An aspartate on a helix of the target, a head-tail connector protein from Latilactobacillus, faced an arginine and a tyrosine of the starting nanobody. Whether each replacement helped, hurt or left binding alone was decided by computation, and the structures too were modelled rather than measured.

Target sequence, possibly a single domain: MELTNLKNKLAIDSDVFNSMWQLSLDAAEAMIQGAVGSQKPEFYEDNKLYEMAVVMLTDHFFKNRSATTTGNIKETPLGVQSIILQLKPAYRLFKGGGDFGADS

Starting nanobody: EVQLVESGGGLVQPGGSLRLSCTTSTSLFGISAMGWYRQAPGKQRELVASILSDGFAFYADSMKGRFTISRDNARNTVFLEMNNLTTEDTAVYYCNARLRKRRGLYVSYWGQGTQVTVSS

This is the structural model for those sequences.
Amino acid sequence: MELTNLKNKLAIDSDVFNSMWQLSLDAAEAMIQGAVGSQKPEFYEDNKLYEMAVVMLTDHFFKNRSATTTGNIKETPLGVQSIILQLKPAYRLFKGGGDFGADS
Amino acid sequence: EVQLVESGGGLVQPGGSLRLSCTTSTSLFGISAMGWYRQAPGKQRELVASILSDGFAFYADSMKGRFTISRDNARNTVFLEMNNLTTEDTAVYYCNARLRKRRGLYVSYWGQGTQVTVSS
């Protein structure tokens, strides 16, 4: 996700904290993809549920990043955890759907 | 392209400890996230731990504080300290480097993997 797109979704109009927003965005995408699945990155392209989770988690990390140097999936907002649980089976179907040898 | 070299795997008894190392061919400063993943036979590759360029680290819930990720920027090396190992930790462990590309895209580079076997 581009930083400009994230800032628009969060109604952020200042450039003062762009470095911290970028770091928080990097953390959010890495954590969600690590929890859901990292081997097929094309699953996340144009995925609105994933985008919603990224925006929520990025905002969470930005607001809490100065307070902690560590984190885990259990400590994320419940809305993000709910989306991760929905994305997991969808990711498995996406990844496994190509493996069954179905005709194109 | 980023080349990743893992080391430190091996055979260990239950309750034992290992330290994995991953050395990169480029500066860690230019990498947005370094990570450790593992894959047991017949299972999907899963996240173990990840560490960002500023030192923020996060862990999969199943690690329950037994594992610690760290980085040495001067040596372009990331470590995974694994304590209180059980047979369920037996897997190939992969180093991953995640780099930001243009337009908000990322690319991942993977190491060849190092075998960790926990057996009495």
């Amino acid at each position: 996700m581009e930083l400009t797109n994230l800032k628009n979704k969060l109604a952020i109009d200042s450039d003062v904290f762009n470095s911290m927003w970028q770091l928080s965005l990097d953390a959010a995408e890495a954590m969600i993809q690590g929890a859901v699945g990292s081997q097929k990155p094309e699953f996340y392209e144009d995925n609105k549920l994933y985008e919603m989770a990224v925006v929520m988690l990025t905002d969470h990390f930005f607001k809490n990043r100065s307070a902690t140097t560590t984190g885990n999936i259990k400590e994320t907002p419940l809305g993000v955890q709910s989306i991760i649980l929905q994305l997991k089976p969808a990711y498995r179907l996406f990844k496994g759907g190509g493996d069954f040898g179905a005709d194109s | 392209e980023v080349q990743l070299v893992e080391s430190g795997g091996g055979l260990v008894q239950p309750g034992g400890s290992l330290r994995l190392s991953c050395t990169t061919s480029t500066s860690l400063f230019g990498i947005s996230a370094m990570g450790w993943y593992r894959q047991a036979p017949g299972k999907q590759r899963e996240l173990v731990a990840s560490i960002l360029s500023d030192g923020f680290a996060f862990y999969a819930d199943s690690m329950k504080g037994r594992f610690t990720i760290s980085r040495d920027n001067a040596r372009n090396t990331v470590f995974l300290e694994m304590n209180n190992l059980t047979t369920e930790d037996t897997a190939v462990y992969y180093c991953n480097a995640r780099l930001r590309k243009r337009r908000g895209l990322y690319v991942s580079y993977w190491g060849q993997g190092t075998q960790v076997t926990v057996s009495s």

Numbering ran sequentially along each chain, without an antibody scheme. The aspartate was target D26, and its helix also presented L23, A27, A30 and G34. The binder met this surface with CDR2, CDR3 and part of its framework. Each variant carried one replacement in the binder and was compared with the reference, the best design up to that point.

A33→E changed a CDR1 alanine that only grazed target A30. Computed binding went down sharply, and the variant could not be placed reliably on the target. A long acidic side chain probably fitted poorly so near the nonpolar A30 and the negatively charged D26.

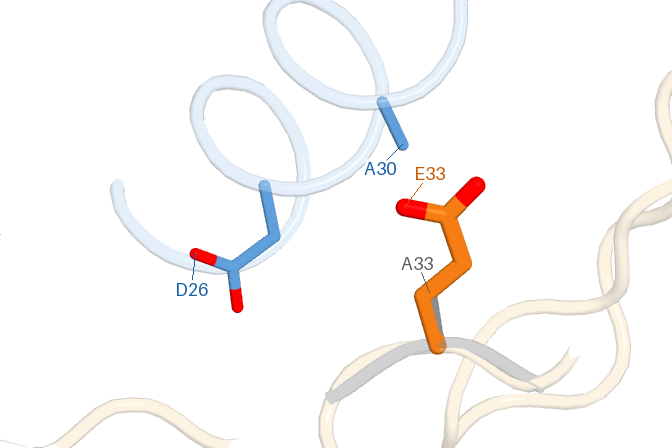
A33→E laid onto the earlier pose near target D26 and A30, with the old side chain gray, the new one orange and target residues blue. Dashes in these pictures mark polar contacts in a single prediction; the description keeps to bonds found in a majority of the models.

G104→E replaced a CDR3 glycine whose backbone hydrogen-bonded to that of target M1. The predicted effect was strongly negative, and no dependable pose emerged. Glycine allows backbone angles that other residues resist, which this loop may have needed, and the added charge could also have repelled target E2.

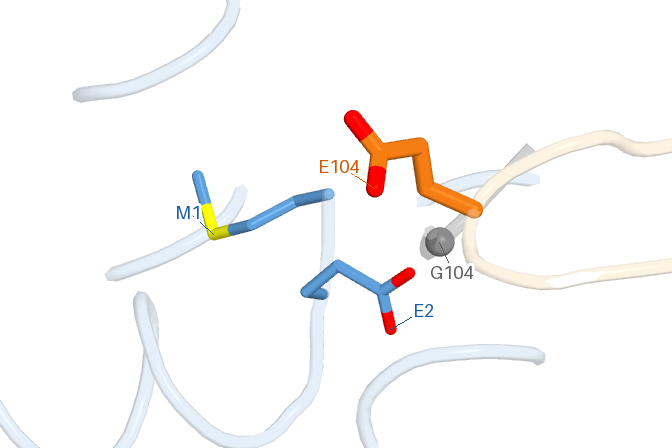
G104→E beside target M1 and E2.

Next to it, binder R103 made marginal contact with target E2. With R103→M, predicted affinity fell, and the binding arrangement became uncertain. Methionine kept a long side chain but dropped the positive charge, so a loose attraction to the acidic target surface may have been lost.

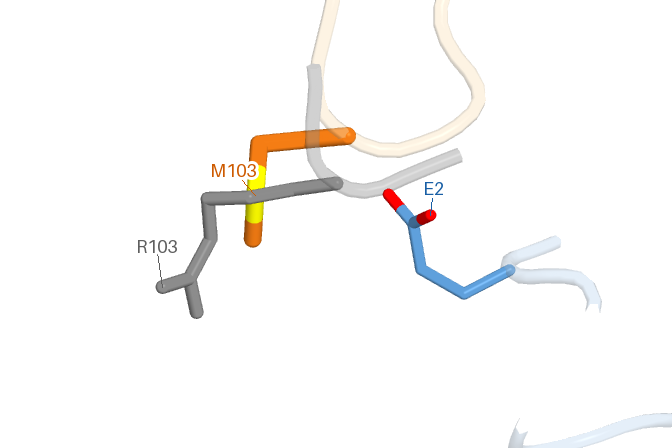
R103→M beside target E2.

D54→N altered a CDR2 aspartate that lay against target L23 and formed a salt bridge with target R65. It was predicted to weaken binding greatly, and left no trustworthy pose. Asparagine is nearly the same shape but neutral, which pointed to the charge pairing as the likely contribution of D54.

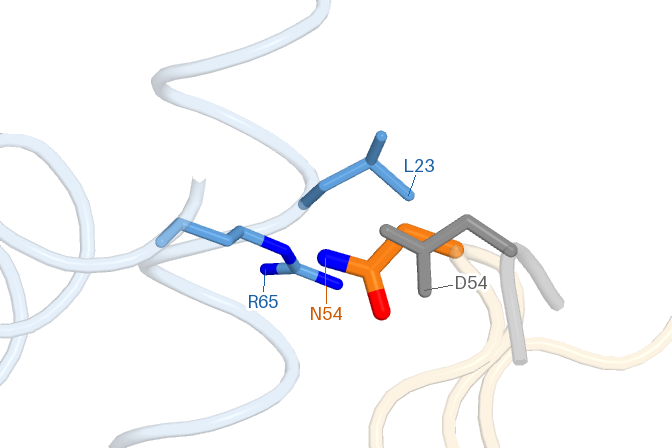
D54→N laid onto the earlier pose, with target L23 and R65.

S32→T added a methyl group to a CDR1 serine at the very edge of contact with target D26. Computed binding went up, and this variant became the reference. The threonine rested against D26, while binder R98 lost its contact with target E29. The extra carbon probably filled a small gap while preserving a hydroxyl suited to the polar surroundings.

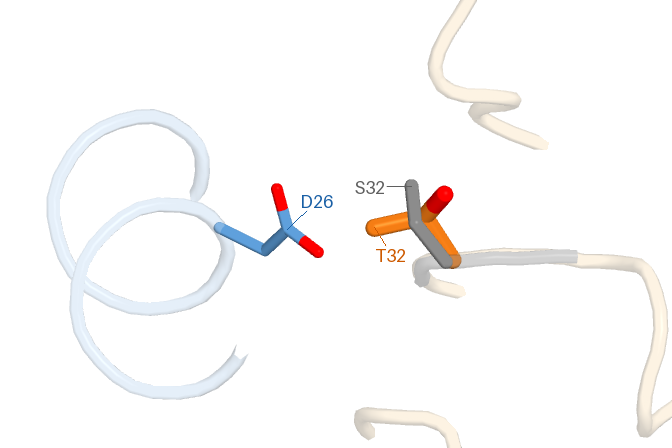
S32→T beside target D26.

F56→D exchanged a CDR2 ring that lay against target F61, T69, T70 and G71 for a short acid. Predicted affinity fell steeply. The binder adopted a different pose, with the aspartate touching and hydrogen-bonding to target S19. Loss of the ring's nonpolar surface had presumably undone the original arrangement, and the new hydrogen bond did not compensate.

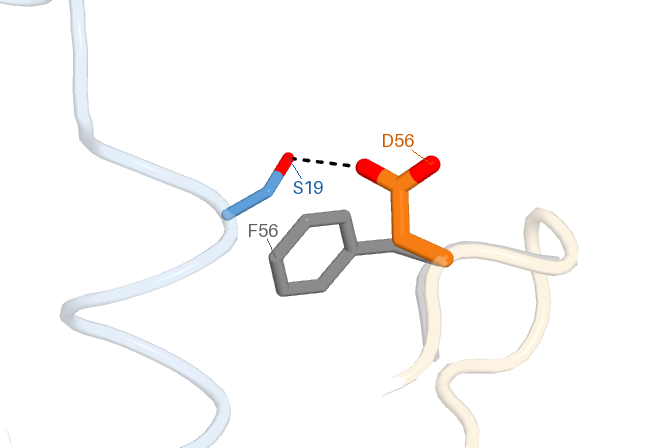
F56→D with target S19, the old binder laid onto the new pose.

Y59→G removed the side chain of a CDR2 residue whose backbone hydrogen-bonded to that of target G71. This was predicted to strengthen binding, and the variant, now carrying both T32 and G59, became the reference.

The glycine itself only brushed target M31, but the pose shifted. Binder L47 gained a backbone hydrogen bond with target G34, binder L52 reached target L23, and binder Q44 met target Y91. In exchange, binder Y37 and R45 let go of target S38 and Q39. The benefit seemed indirect: a smaller, more flexible residue may have let the binder settle differently along the helix.

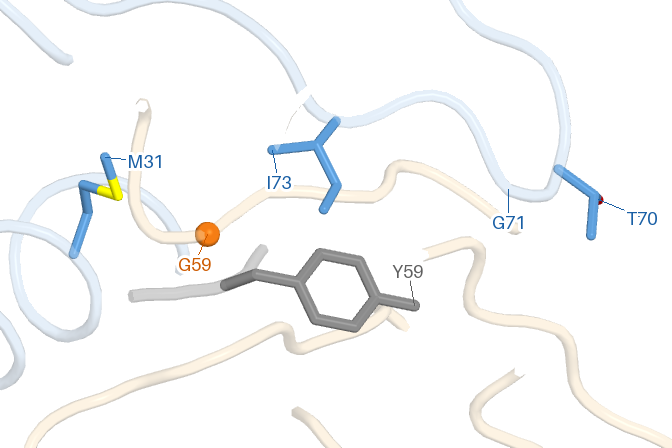
Y59→G with target M31, T70, G71 and I73.

L52→I moved the branch point of a CDR2 leucine that covered target L23 and A27. The predicted effect was large and negative, although isoleucine touched the same residues. Binder D54 lost target L23, F56 lost target A27 and Q44 lost target Y91, while binder F58 and K64 picked up target F61 and E75. Branching closer to the backbone may have disturbed the neighboring side chains, though the contacts did not fully explain so large a drop.

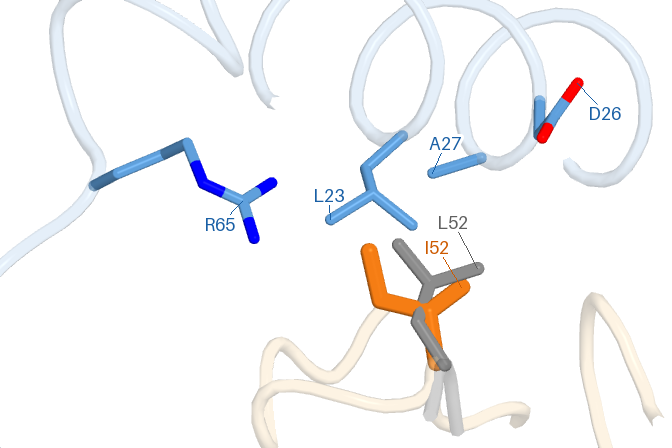
L52→I with target L23, D26, A27 and R65.

T32→V swapped the hydroxyl of the threonine lying against target D26 for a methyl. Computed binding dropped substantially. The pose shifted and valine sat against target A27 and A30 instead. Binder L47 came away from target G34 and Q44 from target Y91, while CDR2 found new contacts with target F61, N64 and K74. Since threonine outperformed both serine and the similarly shaped valine, the position appeared to need polarity as well as a little bulk.

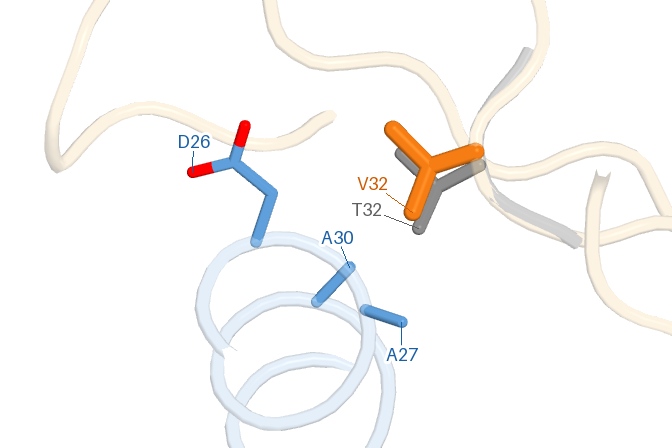
T32→V with target D26, A27 and A30, the old binder laid onto the new pose.

F58→Y added a hydroxyl to a CDR2 ring seated on target A27, A30 and M31. Predicted affinity fell far below that of the reference, and the modelling settled on no reliable complex. This nonpolar patch probably offered the hydroxyl neither room nor a hydrogen-bond partner.

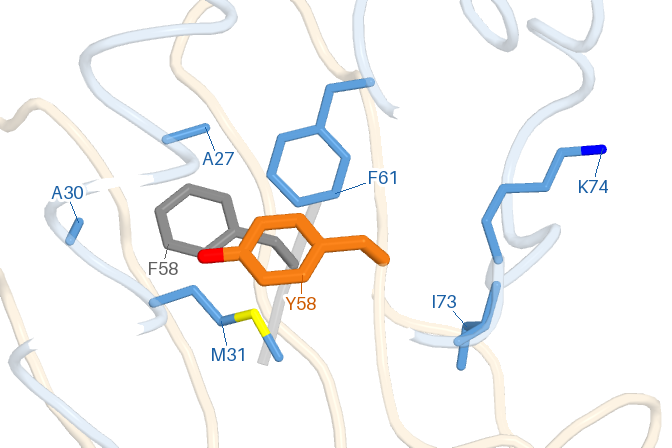
F58→Y with target A27, A30, M31, F61, I73 and K74.

F56→W enlarged a ring that, in the current reference, contacted target A27, F61 and R65. The replacement was predicted to weaken binding considerably. Tryptophan kept those contacts and reached target T68, but binder D54 lost target L23, Q44 lost target Y91, and R100 no longer lay snugly against target D26. The larger ring may have propped the surfaces apart elsewhere.

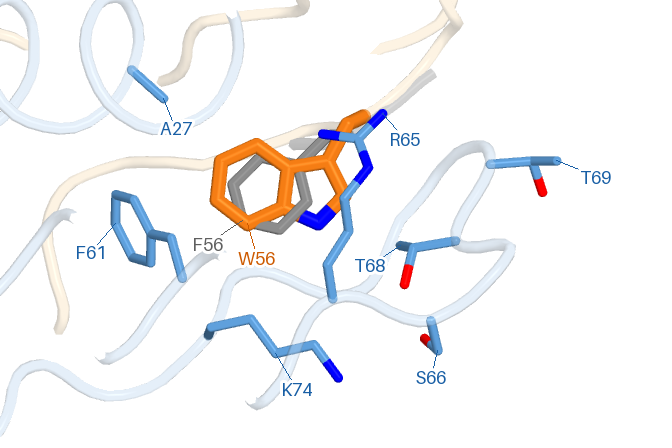
F56→W with target residues including A27, F61, R65 and T68.

F56→H offered the same target residues, A27, F61 and R65, a smaller and more polar ring. Computed binding went down heavily, with no convincing placement of the binder. Taken with aspartate and tryptophan, this suggested a site suited to a nonpolar group of about phenylalanine's size.

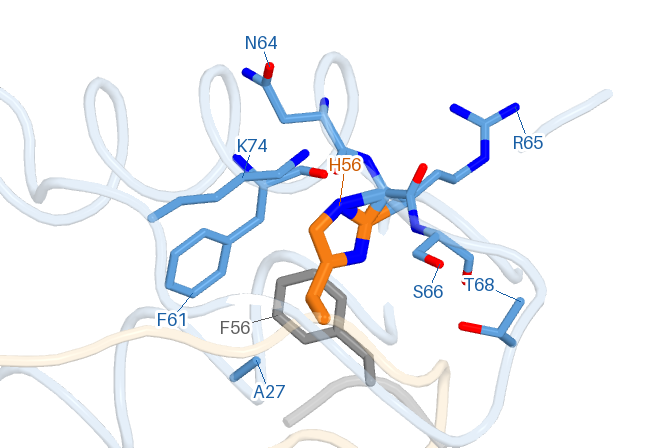
F56→H with target residues including A27, F61, N64 and R65.

Y106→I replaced a CDR3 tyrosine that hydrogen-bonded to target D26 and lay across D26 and E29. The predicted effect was markedly negative. Isoleucine held no consistent contact with the target, and binder D61 lost its hydrogen bond to target T76. Binder R98 gained a hydrogen bond to target Q33 and R100 a salt bridge to target E29, but these apparently could not make up for the missing ring and hydroxyl.

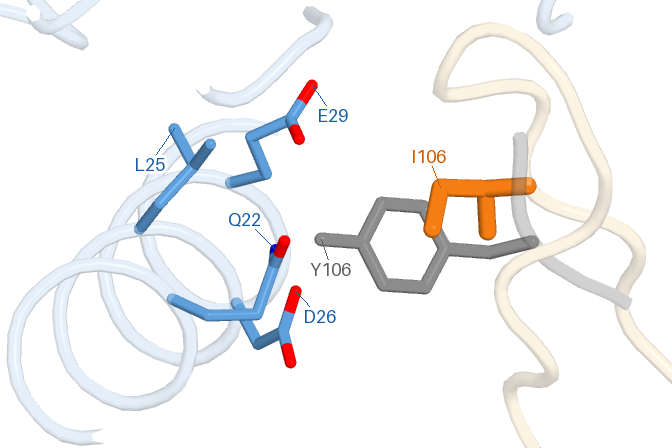
Y106→I with target Q22, L25, D26 and E29.

R100→G stripped the side chain from a CDR3 arginine that ran along target Q22 and D26 and formed a salt bridge with the latter. Predicted affinity plunged, and the pose was left unresolved. Both the charge pair and the contact surface were gone, and glycine may also have loosened the loop.

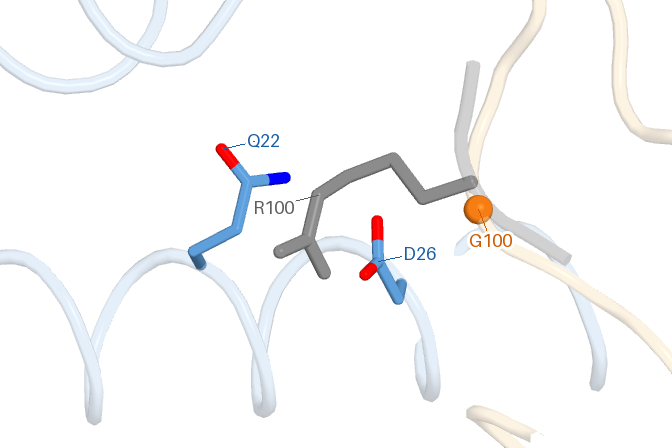
R100→G with target Q22 and D26.

R100→F put an aromatic ring in place of that arginine, the partner of target Q22 and D26. Computed binding again went down by a wide margin, without a credible pose. Bulk did not substitute for arginine, so the glycine and phenylalanine results together suggested a need for positive charge with enough reach to meet D26.

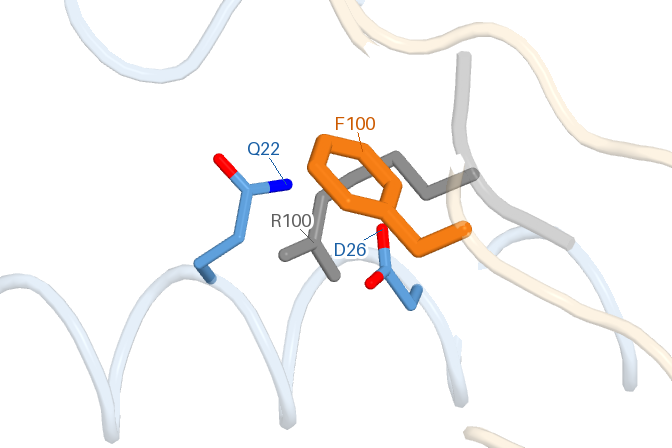
R100→F with target Q22 and D26.

Y106→F removed only the hydroxyl from the tyrosine that contacted target D26 and E29. This was predicted to weaken binding severely. The ring still touched D26, but the hydrogen bond and the E29 contact disappeared, as did the backbone bond between binder G104 and target M1. Binder F58 and K64 gained contacts with target F61 and E75. The hydroxyl probably helped hold this stretch of CDR3 in position.

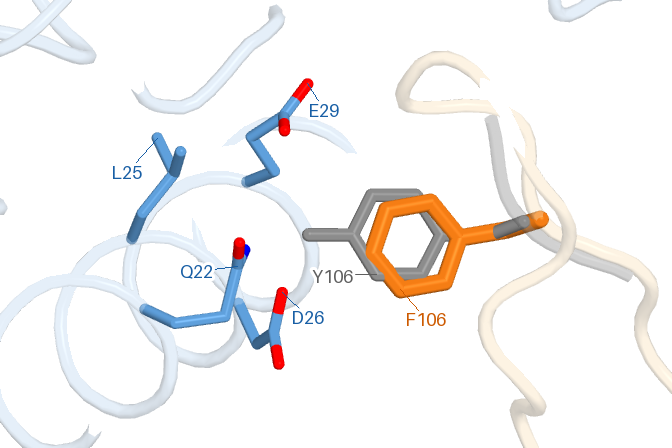
Y106→F with target Q22, L25, D26 and E29.

S53→N lengthened a CDR2 serine that made glancing contact with target L23. Predicted affinity fell a long way. Asparagine found no lasting partner on the target. Binder F58 gained target F61, but D54 lost target L23, R100 lay less closely against target D26, and G104 lost its bond to target M1. The amide may have reshaped the CDR2 turn, although the contacts gave no direct explanation.

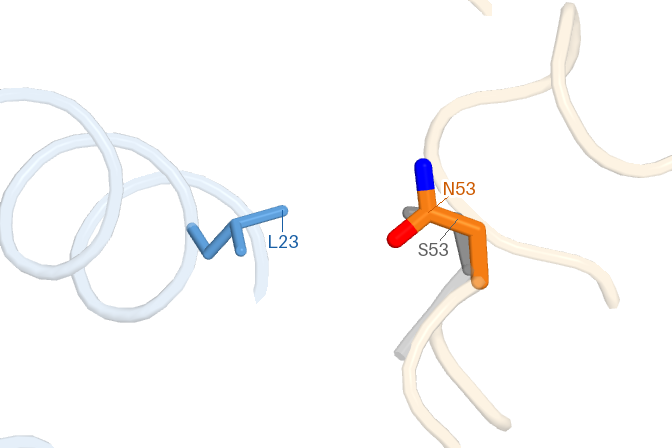
S53→N beside target L23.

Y106→D placed an acid where tyrosine had hydrogen-bonded to target D26 and covered E29. The predicted effect was strongly negative. The new carboxylate sat close to that of D26, and binder R100 no longer lay along target Q22 and D26. Repulsion probably added to the loss of the hydrogen-bond donor, which isoleucine and phenylalanine had also lacked.

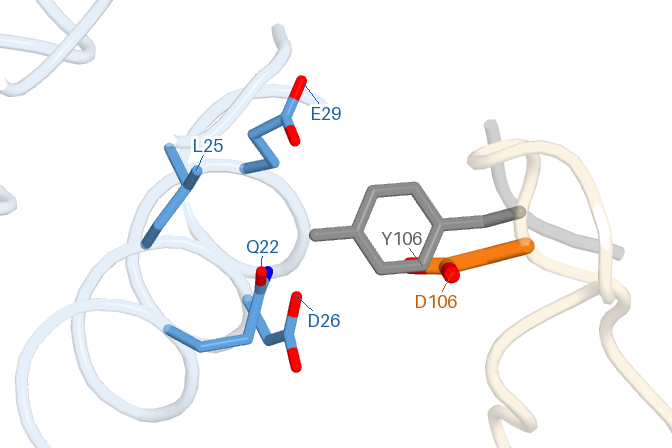
Y106→D with target Q22, L25, D26 and E29.

The best design overall carried S32→T and Y59→G. Its computed binding was far above that of the starting nanobody, though confidence in the modelled interface was only moderate.

Final nanobody: EVQLVESGGGLVQPGGSLRLSCTTSTSLFGITAMGWYRQAPGKQRELVASILSDGFAFGADSMKGRFTISRDNARNTVFLEMNNLTTEDTAVYYCNARLRKRRGLYVSYWGQGTQVTVSS

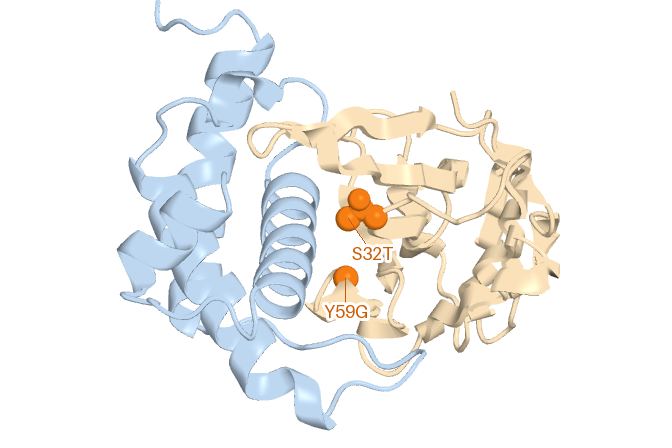
The final complex, with the target pale blue, the binder pale orange and the side chains that differ from the start as orange spheres.

The predictions favored a binder that surrounded target D26 with complementary polar groups: arginine at binder position 100 for the salt bridge, tyrosine at 106 for a hydrogen bond, and threonine at 32 for close contact with a hydroxyl retained. For the nonpolar surface of target L23, A27, A30, M31 and F61, they favored leucine at binder position 52 and phenylalanine at 56 and 58, with aspartate at 54 to pair with target R65.

Around these, the predictions preferred small residues at binder positions 33 and 53, glycine at 59 and 104, and arginine at 103. Framework contacts from binder L47 to target G34, D61 to target T76 and Q81, and Q44 to target Y91 completed the modelled interface, but those positions were never varied. The changes to avoid, by these predictions, were adding acids near target D26 or E2, neutralizing either salt bridge, removing the hydroxyl at binder position 32 or 106, and altering the size, branching or polarity of the CDR2 side chains that covered the nonpolar patch.